Nanobody variants against an acyl carrier protein from Cytophagales

The binder covers a mostly helical surface of a Cytophagales acyl carrier protein, where acidic side chains lie among hydrophobic ones and two loops border the helices. The binder is a nanobody (VHH) of 124 residues. All structures and binding outcomes described here come from a structure prediction model, and none has been measured in an assay.

Target sequence: MDTKSRVTDILASFGINASQLSGDAHFTRDLGLDSLDTVDLIMQLEQTFGIRIPDEDYPKLTTFQGVLDYLAQEHHAEVAA

Starting nanobody sequence: AVQLQASGGGFVQPGGSLRLSCAASGFTFSDGAMGWFRQAPGKEREFVSYIHLYTGITYYADSVKGRFTISRDNSKNTVYLQMNSLRAEDTATYYCAKADFLLGLRNEEKYDYWGQGTQVTVSS

Computed backbone of the complex, before any changes:
Amino acid sequence: MDTKSRVTDILASFGINASQLSGDAHFTRDLGLDSLDTVDLIMQLEQTFGIRIPDEDYPKLTTFQGVLDYLAQEHHAEVAA
Amino acid sequence: AVQLQASGGGFVQPGGSLRLSCAASGFTFSDGAMGWFRQAPGKEREFVSYIHLYTGITYYADSVKGRFTISRDNSKNTVYLQMNSLRAEDTATYYCAKADFLLGLRNEEKYDYWGQGTQVTVSS
């Protein structure tokens, strides 16, 4: 249900705990993901949220907050509650 | 205790096929990833393939892509490596391994548990 909790759970599966997740923390610079890890993360986001994330949007998904903002915009009308 | 048992190796002619199995015990077959690595005599151990146990996401080293297929059967707690179009350079001891987390799965140091290995020999 809660988008933030679902994203946090996905990141935990990569070994990234909530204490590391400031909104500014960068997945590759700060949290140790390489390019393949980033692709795996994006694929898990697609599967979890039932969406397709085009390659052109990958630069928007470099931080925890960037992911949350992207998912909110993608489902803006559906997340009114 | 986590235990991994790799099996299915053997002698095969070039162009042939083998299927490796990695039976797992001591953990729930529902999170993390399992991978295959191989080591030829006198060489460093190298990454072959991995599979995410929950989602089924897979990845392959370039040297095996299109020839090898990793799969899982969660009801049997077993991961498989189907190896087709085998070549002499595929000769190695093949190891299966389990990682608790999904970060850096091409890196053998990210895998927490290792099987004993099974020998694959491809020779005419």
């Amino acid at each position: 249900m809660d988008t933030k909790s679902r994203v946090t759970d996905i990141l935990a599966s990569f070994g990234i705990n909530a204490s590391q997740l400031s909104g500014d923390a960068h997945f590759t610079r700060d949290l140790g993901l390489d390019s393949l890890d980033t692709v795996d993360l994006i694929m898990q986001l697609e599967q979890t949220f039932g969406i397709r994330i085009p390659d052109e949007d990958y630069p928007k998904l470099t931080t925890f907050q960037g992911v949350l903002d992207y998912l909110a915009q993608e489902h803006h009308a559906e997340v009114a509650a | 205790a986590v235990q991994l048992q790799a099996s299915g190796g053997g002698f095969v002619q070039p162009g042939g096929s083998l299927r490796l199995s990695c039976a797992a015990s001591g953990f729930t077959f529902s999170d993390g990833a399992m991978g295959w690595f191989r080591q030829a005599p006198g060489k460093e151990r190298e990454f072959v393939s991995y599979i995410h146990l929950y989602t089924g996401i897979t990845y392959y080293a370039d040297s095996v892509k299109g020839r090898f297929t990793i799969s899982r059967d969660n009801s049997k707690n077993t991961v498989y490596l189907q190896m087709n179009s085998l070549r002499a350079e595929d000769t190695a001891t093949y190891y299966c391994a389990k990682a608790d987390f999904l970060l850096g799965l091409r890196n053998e140091e990210k895998y927490d548990y290792w099987g004993q290995g099974t020998q694959v020999t491809v020779s005419s």

Residues are numbered sequentially along each chain, without an antibody numbering scheme. At the start, the binder's CDR2 loop lies along the target helix that runs from Leu36 to Gln47, while its CDR3 loop reaches target residues Ser13 to Gly15 and the region around Leu33. Each trial mutates the template, the best binder so far, and is compared with it. Mutations are carried forward only when a variant becomes the template.

Trial 1 puts phenylalanine in place of Gly104 and lysine in place of Arg106, both in CDR3, and predicted affinity falls sharply. In the template, the Gly104 backbone hydrogen-bonds to target Asp37, while Arg106 forms a salt bridge with target Asp34 and rests against target Leu36. The variant cannot be placed reliably on the target, so its contacts are unknown. A ring may crowd the space that glycine leaves, or lysine may lack arginine's reach, but the two effects are not separated.

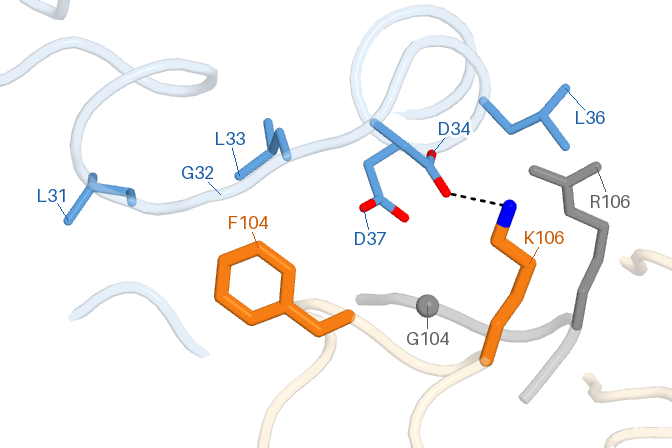
Phenylalanine in place of Gly104 and lysine in place of Arg106 near target Asp34, Leu36 and Asp37, with old side chains gray, new ones orange and target residues blue. Each close-up shows one of several predicted models, with close polar atoms joined by dashes; the text follows the consensus of the predictions, so the two can differ.

Trial 2 places tryptophan in place of both Tyr50 and Tyr59 in CDR2, with a strongly negative predicted effect. Both tyrosines touch target Leu36, and Tyr50 also hydrogen-bonds to target Asp40. No dependable complex emerges for the variant, perhaps because two larger rings cannot fit around the same leucine.

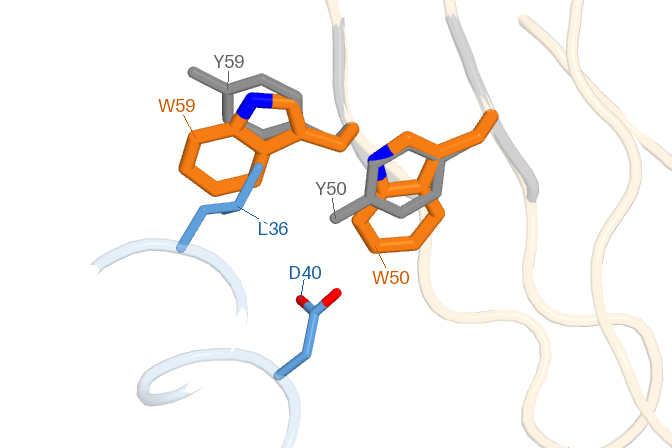
Tryptophan in place of Tyr50 and Tyr59, laid onto the template's pose beside target Leu36 and Asp40.

With valine in place of Leu102 in trial 3, predicted affinity falls steeply. This CDR3 leucine sits against target Ser13 and Phe14 and shares a backbone hydrogen bond with Ser13. The variant's binding mode is uncertain. Valine is also hydrophobic, but it is shorter and branches next to the backbone, which suggests that reach and shape matter here.

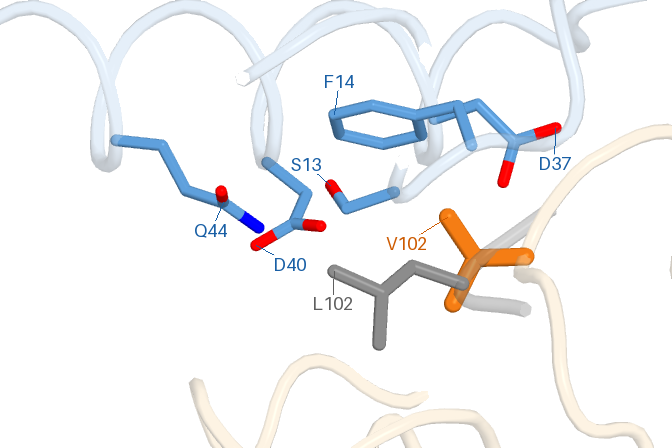
Valine in place of Leu102, with target residues including Ser13 and Phe14.

Trial 4 combines tryptophan in place of Tyr59 with glutamine in place of Phe101, and the predicted effect is strongly negative. In the template, Tyr59 meets target Leu36, and Phe101 in CDR3 covers target Phe14 and Gly15. The variant has no reliable placement. A polar amide probably covers that patch poorly, although either mutation could be responsible.

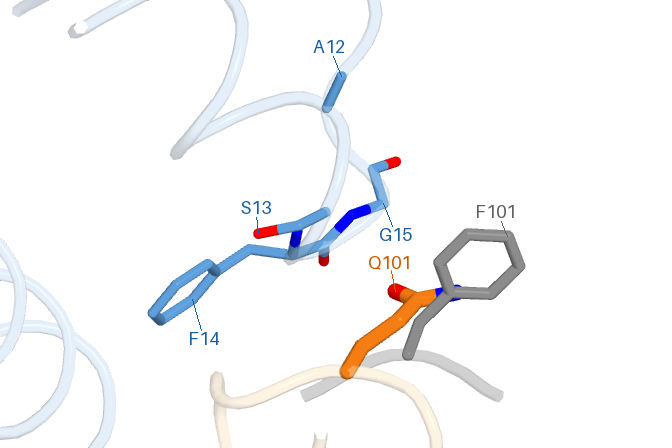
Glutamine in place of Phe101 beside target Ala12 to Gly15.

Arginine in place of Tyr50, in trial 5, leaves predicted affinity essentially unchanged. Tyrosine's contact with target Leu36 and hydrogen bond to target Asp40 give way to a salt bridge with Asp40. The charge pair seems roughly to repay what is lost, and the template keeps its tyrosine.

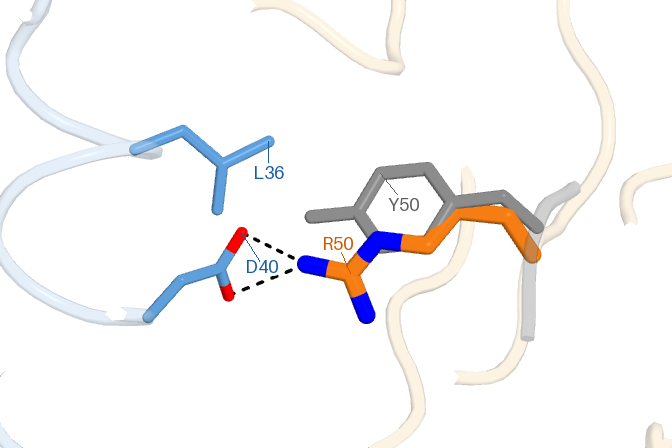
Arginine in place of Tyr50 near target Leu36 and Asp40.

Trial 6 introduces asparagine in place of Phe101 and alanine in place of Leu102. Predicted affinity falls by a wide margin. The original pair covers target Ser13 to Gly15, and both replacements offer much less nonpolar surface. That loss could explain the result, though the model gives no trustworthy view of the new contacts.

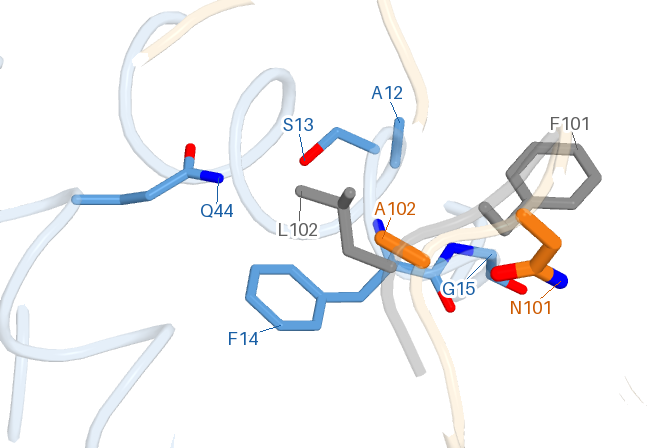
Asparagine in place of Phe101 and alanine in place of Leu102, laid onto the template's pose near target Ser13, Phe14 and Gly15.

For trial 7, with phenylalanine in place of Tyr54 and arginine in place of Phe101, the predicted effect is again strongly negative. Tyr54, in CDR2, has no consistent target contact in this template, whereas Phe101 lies on target Phe14 and Gly15. A charge on that nonpolar patch is a plausible cause, but the mutations come together and the variant's position is unresolved.

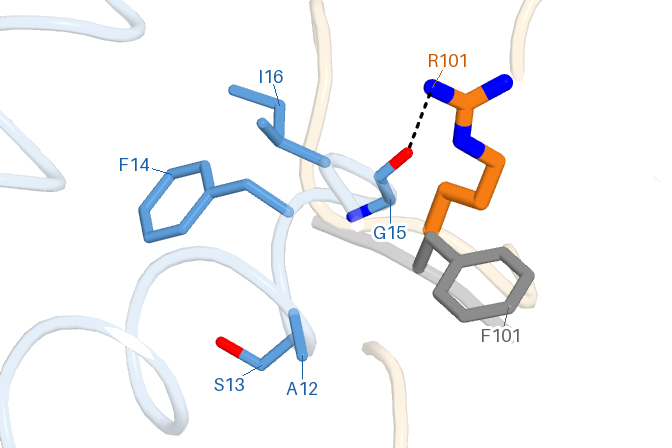
Arginine in place of Phe101 beside target Ala12 to Ile16.

Trial 8 puts arginine in place of His52 and glutamate in place of Asp100, and predicted affinity rises sharply. His52, in CDR2, touches target Asp40 and hydrogen-bonds to it and to target Gln44. Arg52 instead lies against target Asp37 and Asp40 and forms salt bridges with both. Its long, positively charged side chain suits two carboxylates a helical turn apart. Position 100, in CDR3, only grazes target Ser13 before and after, so arginine is the likelier source of the gain, although the trial does not isolate it.

The rest of the interface also shifts. Binder Tyr54 gains contact with target Gln44, and binder Thr55 with target Asp40 and Met43. Binder Leu102 no longer packs against target Ser13, Gly104 loses its hydrogen bond to target Asp37, and Arg106 leaves target Leu36. The variant becomes the template, carrying both mutations.

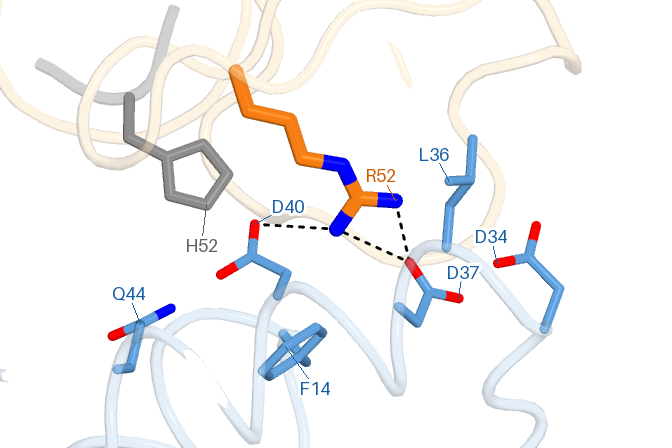
Arginine in place of His52, with target residues including Asp37, Asp40 and Gln44.

In trial 9, proline in place of Leu102 has a large negative predicted effect. The leucine rests on target Phe14 and retains its backbone hydrogen bond with target Ser13, while the variant finds no convincing position. Like valine, proline lacks leucine's reach. It also restricts the backbone and has no amide hydrogen to donate, which may add to the cost.

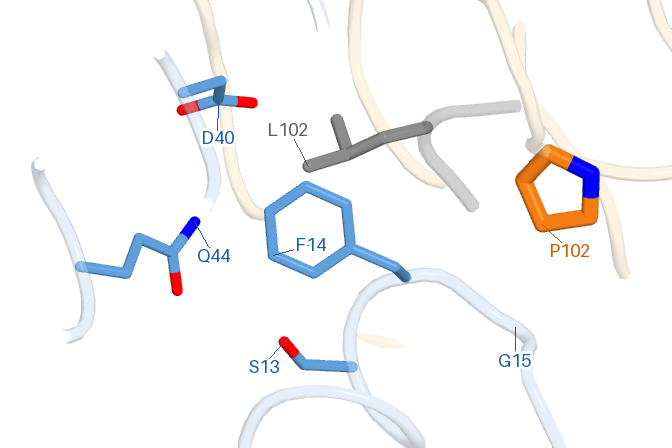
Proline in place of Leu102 near target Ser13, Phe14 and Gly15.

Trial 10 pairs isoleucine in place of Tyr59 with leucine in place of Phe101, and predicted affinity falls steeply. In this template Tyr59 touches target Leu36, and Phe101 spans target Ser13 to Gly15. The new contacts cannot be assigned with confidence. Both replacements are hydrophobic, so a flat aromatic ring may matter at one or both positions.

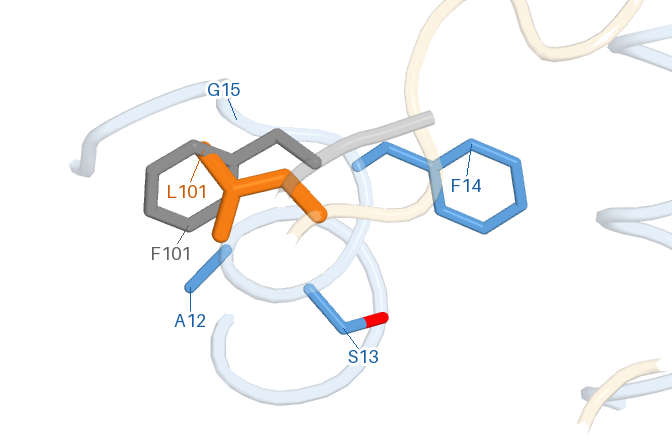
Leucine in place of Phe101 beside target Ala12 to Gly15.

Threonine in place of Arg52, in trial 11, brings a large fall in predicted affinity. Short and neutral, threonine cannot reproduce the salt bridges with target Asp37 and Asp40, and no well-defined complex is predicted. Binder Glu100 is still present, so this trial shows that the template depends on the residue at position 52.

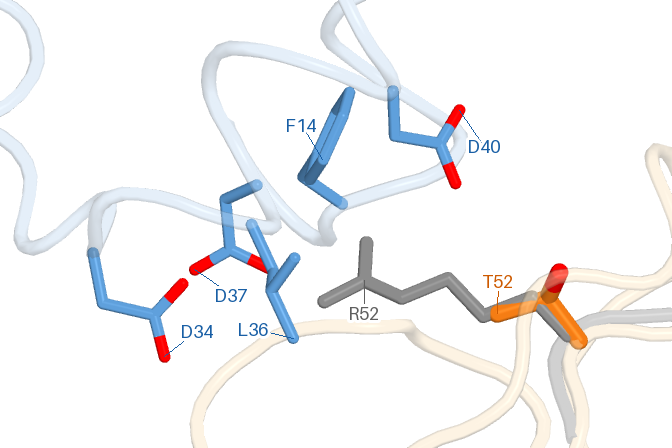
Threonine in place of Arg52, laid onto the template's pose near target Asp37 and Asp40.

Trial 12 sets isoleucine in place of Thr58, in CDR2, and the predicted effect is positive. Either residue makes only glancing contact with target Leu36, so the contacts do not explain the gain. Ile58 joins Arg52 and Glu100 in the template.

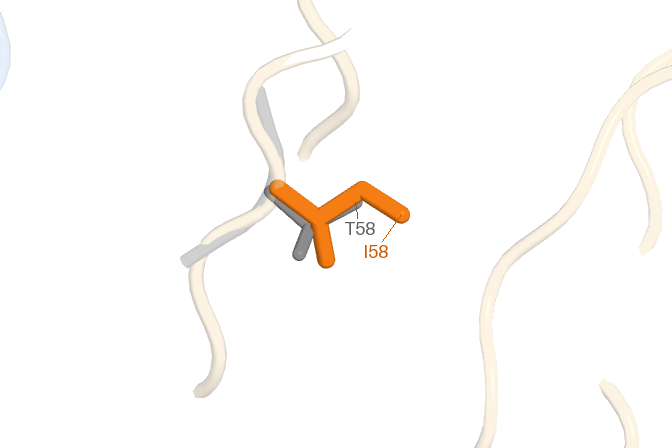
Isoleucine in place of Thr58, with no target residue close enough to be drawn.

With serine in place of Leu102 in trial 13, predicted affinity falls sharply. The template's contact with target Phe14 and backbone bond to target Ser13 give way to an uncertain binding mode. Serine is small and polar, and the result agrees with the valine, alanine and proline variants in suggesting a need for leucine's longer nonpolar side chain.

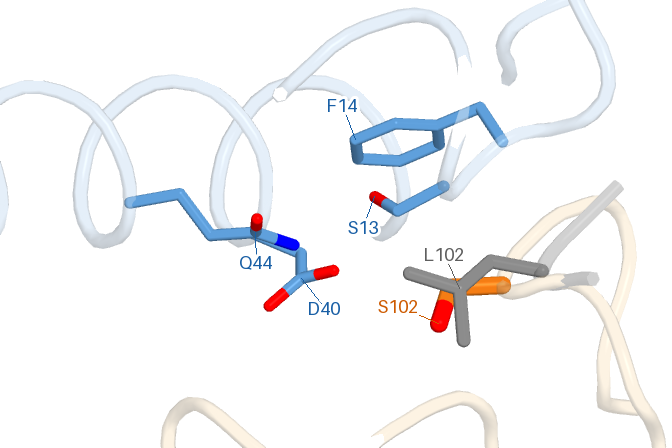
Serine in place of Leu102, with target residues including Ser13 and Phe14.

Trial 14 puts methionine in place of Leu103, in CDR3, and predicted affinity falls. In the current template, Leu103 nestles among target Phe14, Ile16 and Leu33 and forms a backbone hydrogen bond with Phe14. Methionine still touches Phe14 and Leu33 and reaches target Gly32, but loses Ile16 and the hydrogen bond. Its flexible, unbranched chain may match this hydrophobic cluster less closely.

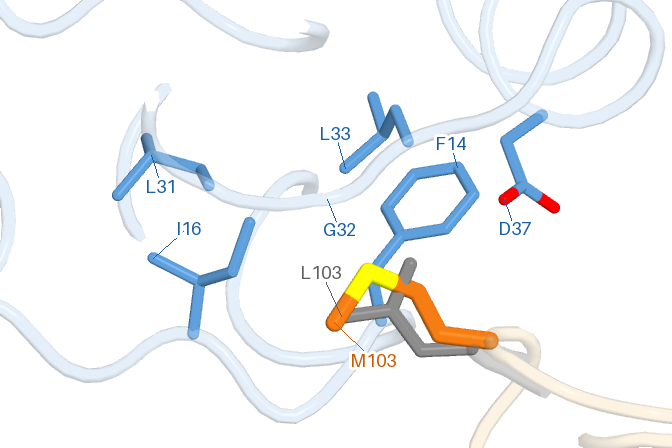
Methionine in place of Leu103 among target Phe14, Ile16, Gly32 and Leu33.

In trial 15, tryptophan in place of Leu103 has a strongly negative predicted effect. The variant cannot be positioned with any certainty. Its double ring is probably too bulky for the space that leucine fills between target Phe14, Ile16 and Leu33.

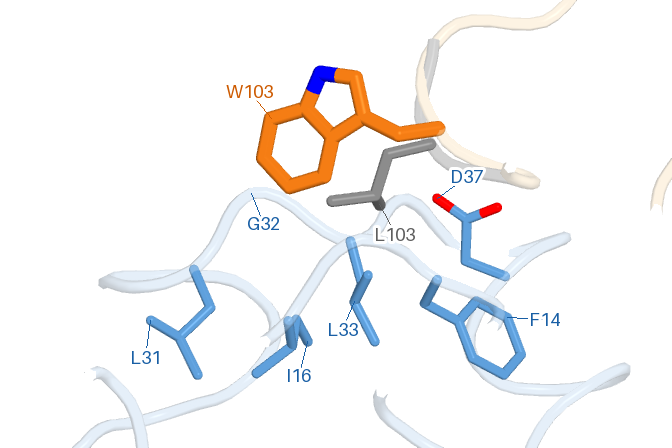
Tryptophan in place of Leu103 near target Phe14, Ile16 and Leu33.

With isoleucine in place of Leu103 in trial 16, predicted affinity falls. Isoleucine keeps the contacts with target Phe14, Ile16 and Leu33, as well as the backbone hydrogen bond, so no lost contact accounts for the result. Together with methionine and tryptophan, it suggests a preference for leucine's particular shape.

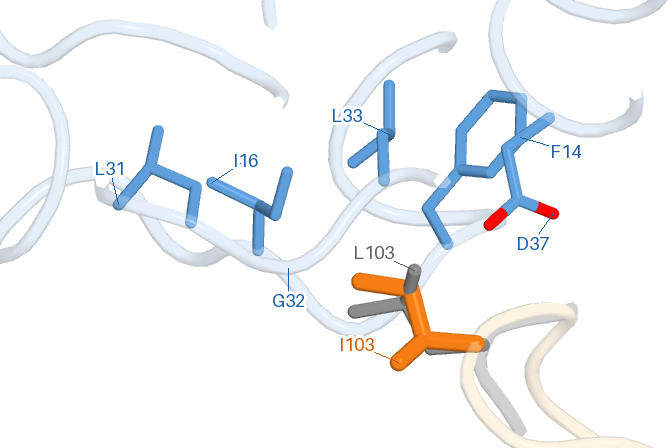
Isoleucine in place of Leu103 among target Phe14, Ile16 and Leu33.

The best design overall is the template from trial 12, with arginine in place of His52, isoleucine in place of Thr58 and glutamate in place of Asp100. Its predicted affinity is far above that of the start, and its interface is modelled with confidence.

Final nanobody sequence: AVQLQASGGGFVQPGGSLRLSCAASGFTFSDGAMGWFRQAPGKEREFVSYIRLYTGIIYYADSVKGRFTISRDNSKNTVYLQMNSLRAEDTATYYCAKAEFLLGLRNEEKYDYWGQGTQVTVSS

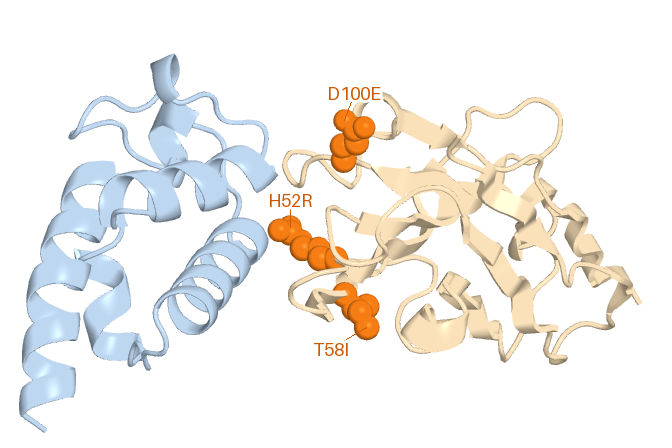
The whole final complex, with the target pale blue, the binder pale orange and the side chains that differ from the start shown as orange spheres.

Against this target, the predictions favor a binder that meets the acidic helix with positive charge and the adjacent hydrophobic patch with closely fitting nonpolar residues. In CDR2, arginine at position 52 pairs with target Asp37 and Asp40, whereas arginine at position 50 brings no net gain in the starting design. Binder Tyr54 and Thr55 hydrogen-bond to target Gln47 and Asp40, respectively. Binder Ile57 lies across target Leu36, Val39, Asp40 and Met43, and binder Tyr59 adds cover on Leu36. Isoleucine is preferred to threonine at binder position 58, for reasons that remain unclear.

In CDR3, the predictions favor leucine at both positions 102 and 103, with side chains against target Phe14 and its neighbors and backbones bonded to target Ser13 and Phe14. They argue against shorter residues or proline at 102, against methionine, isoleucine and especially tryptophan at 103, and against a short, neutral residue such as threonine at 52. Keeping the binder's Phe101, Tyr59, Gly104 and Arg106 also appears prudent, although the evidence for these comes only from paired mutations.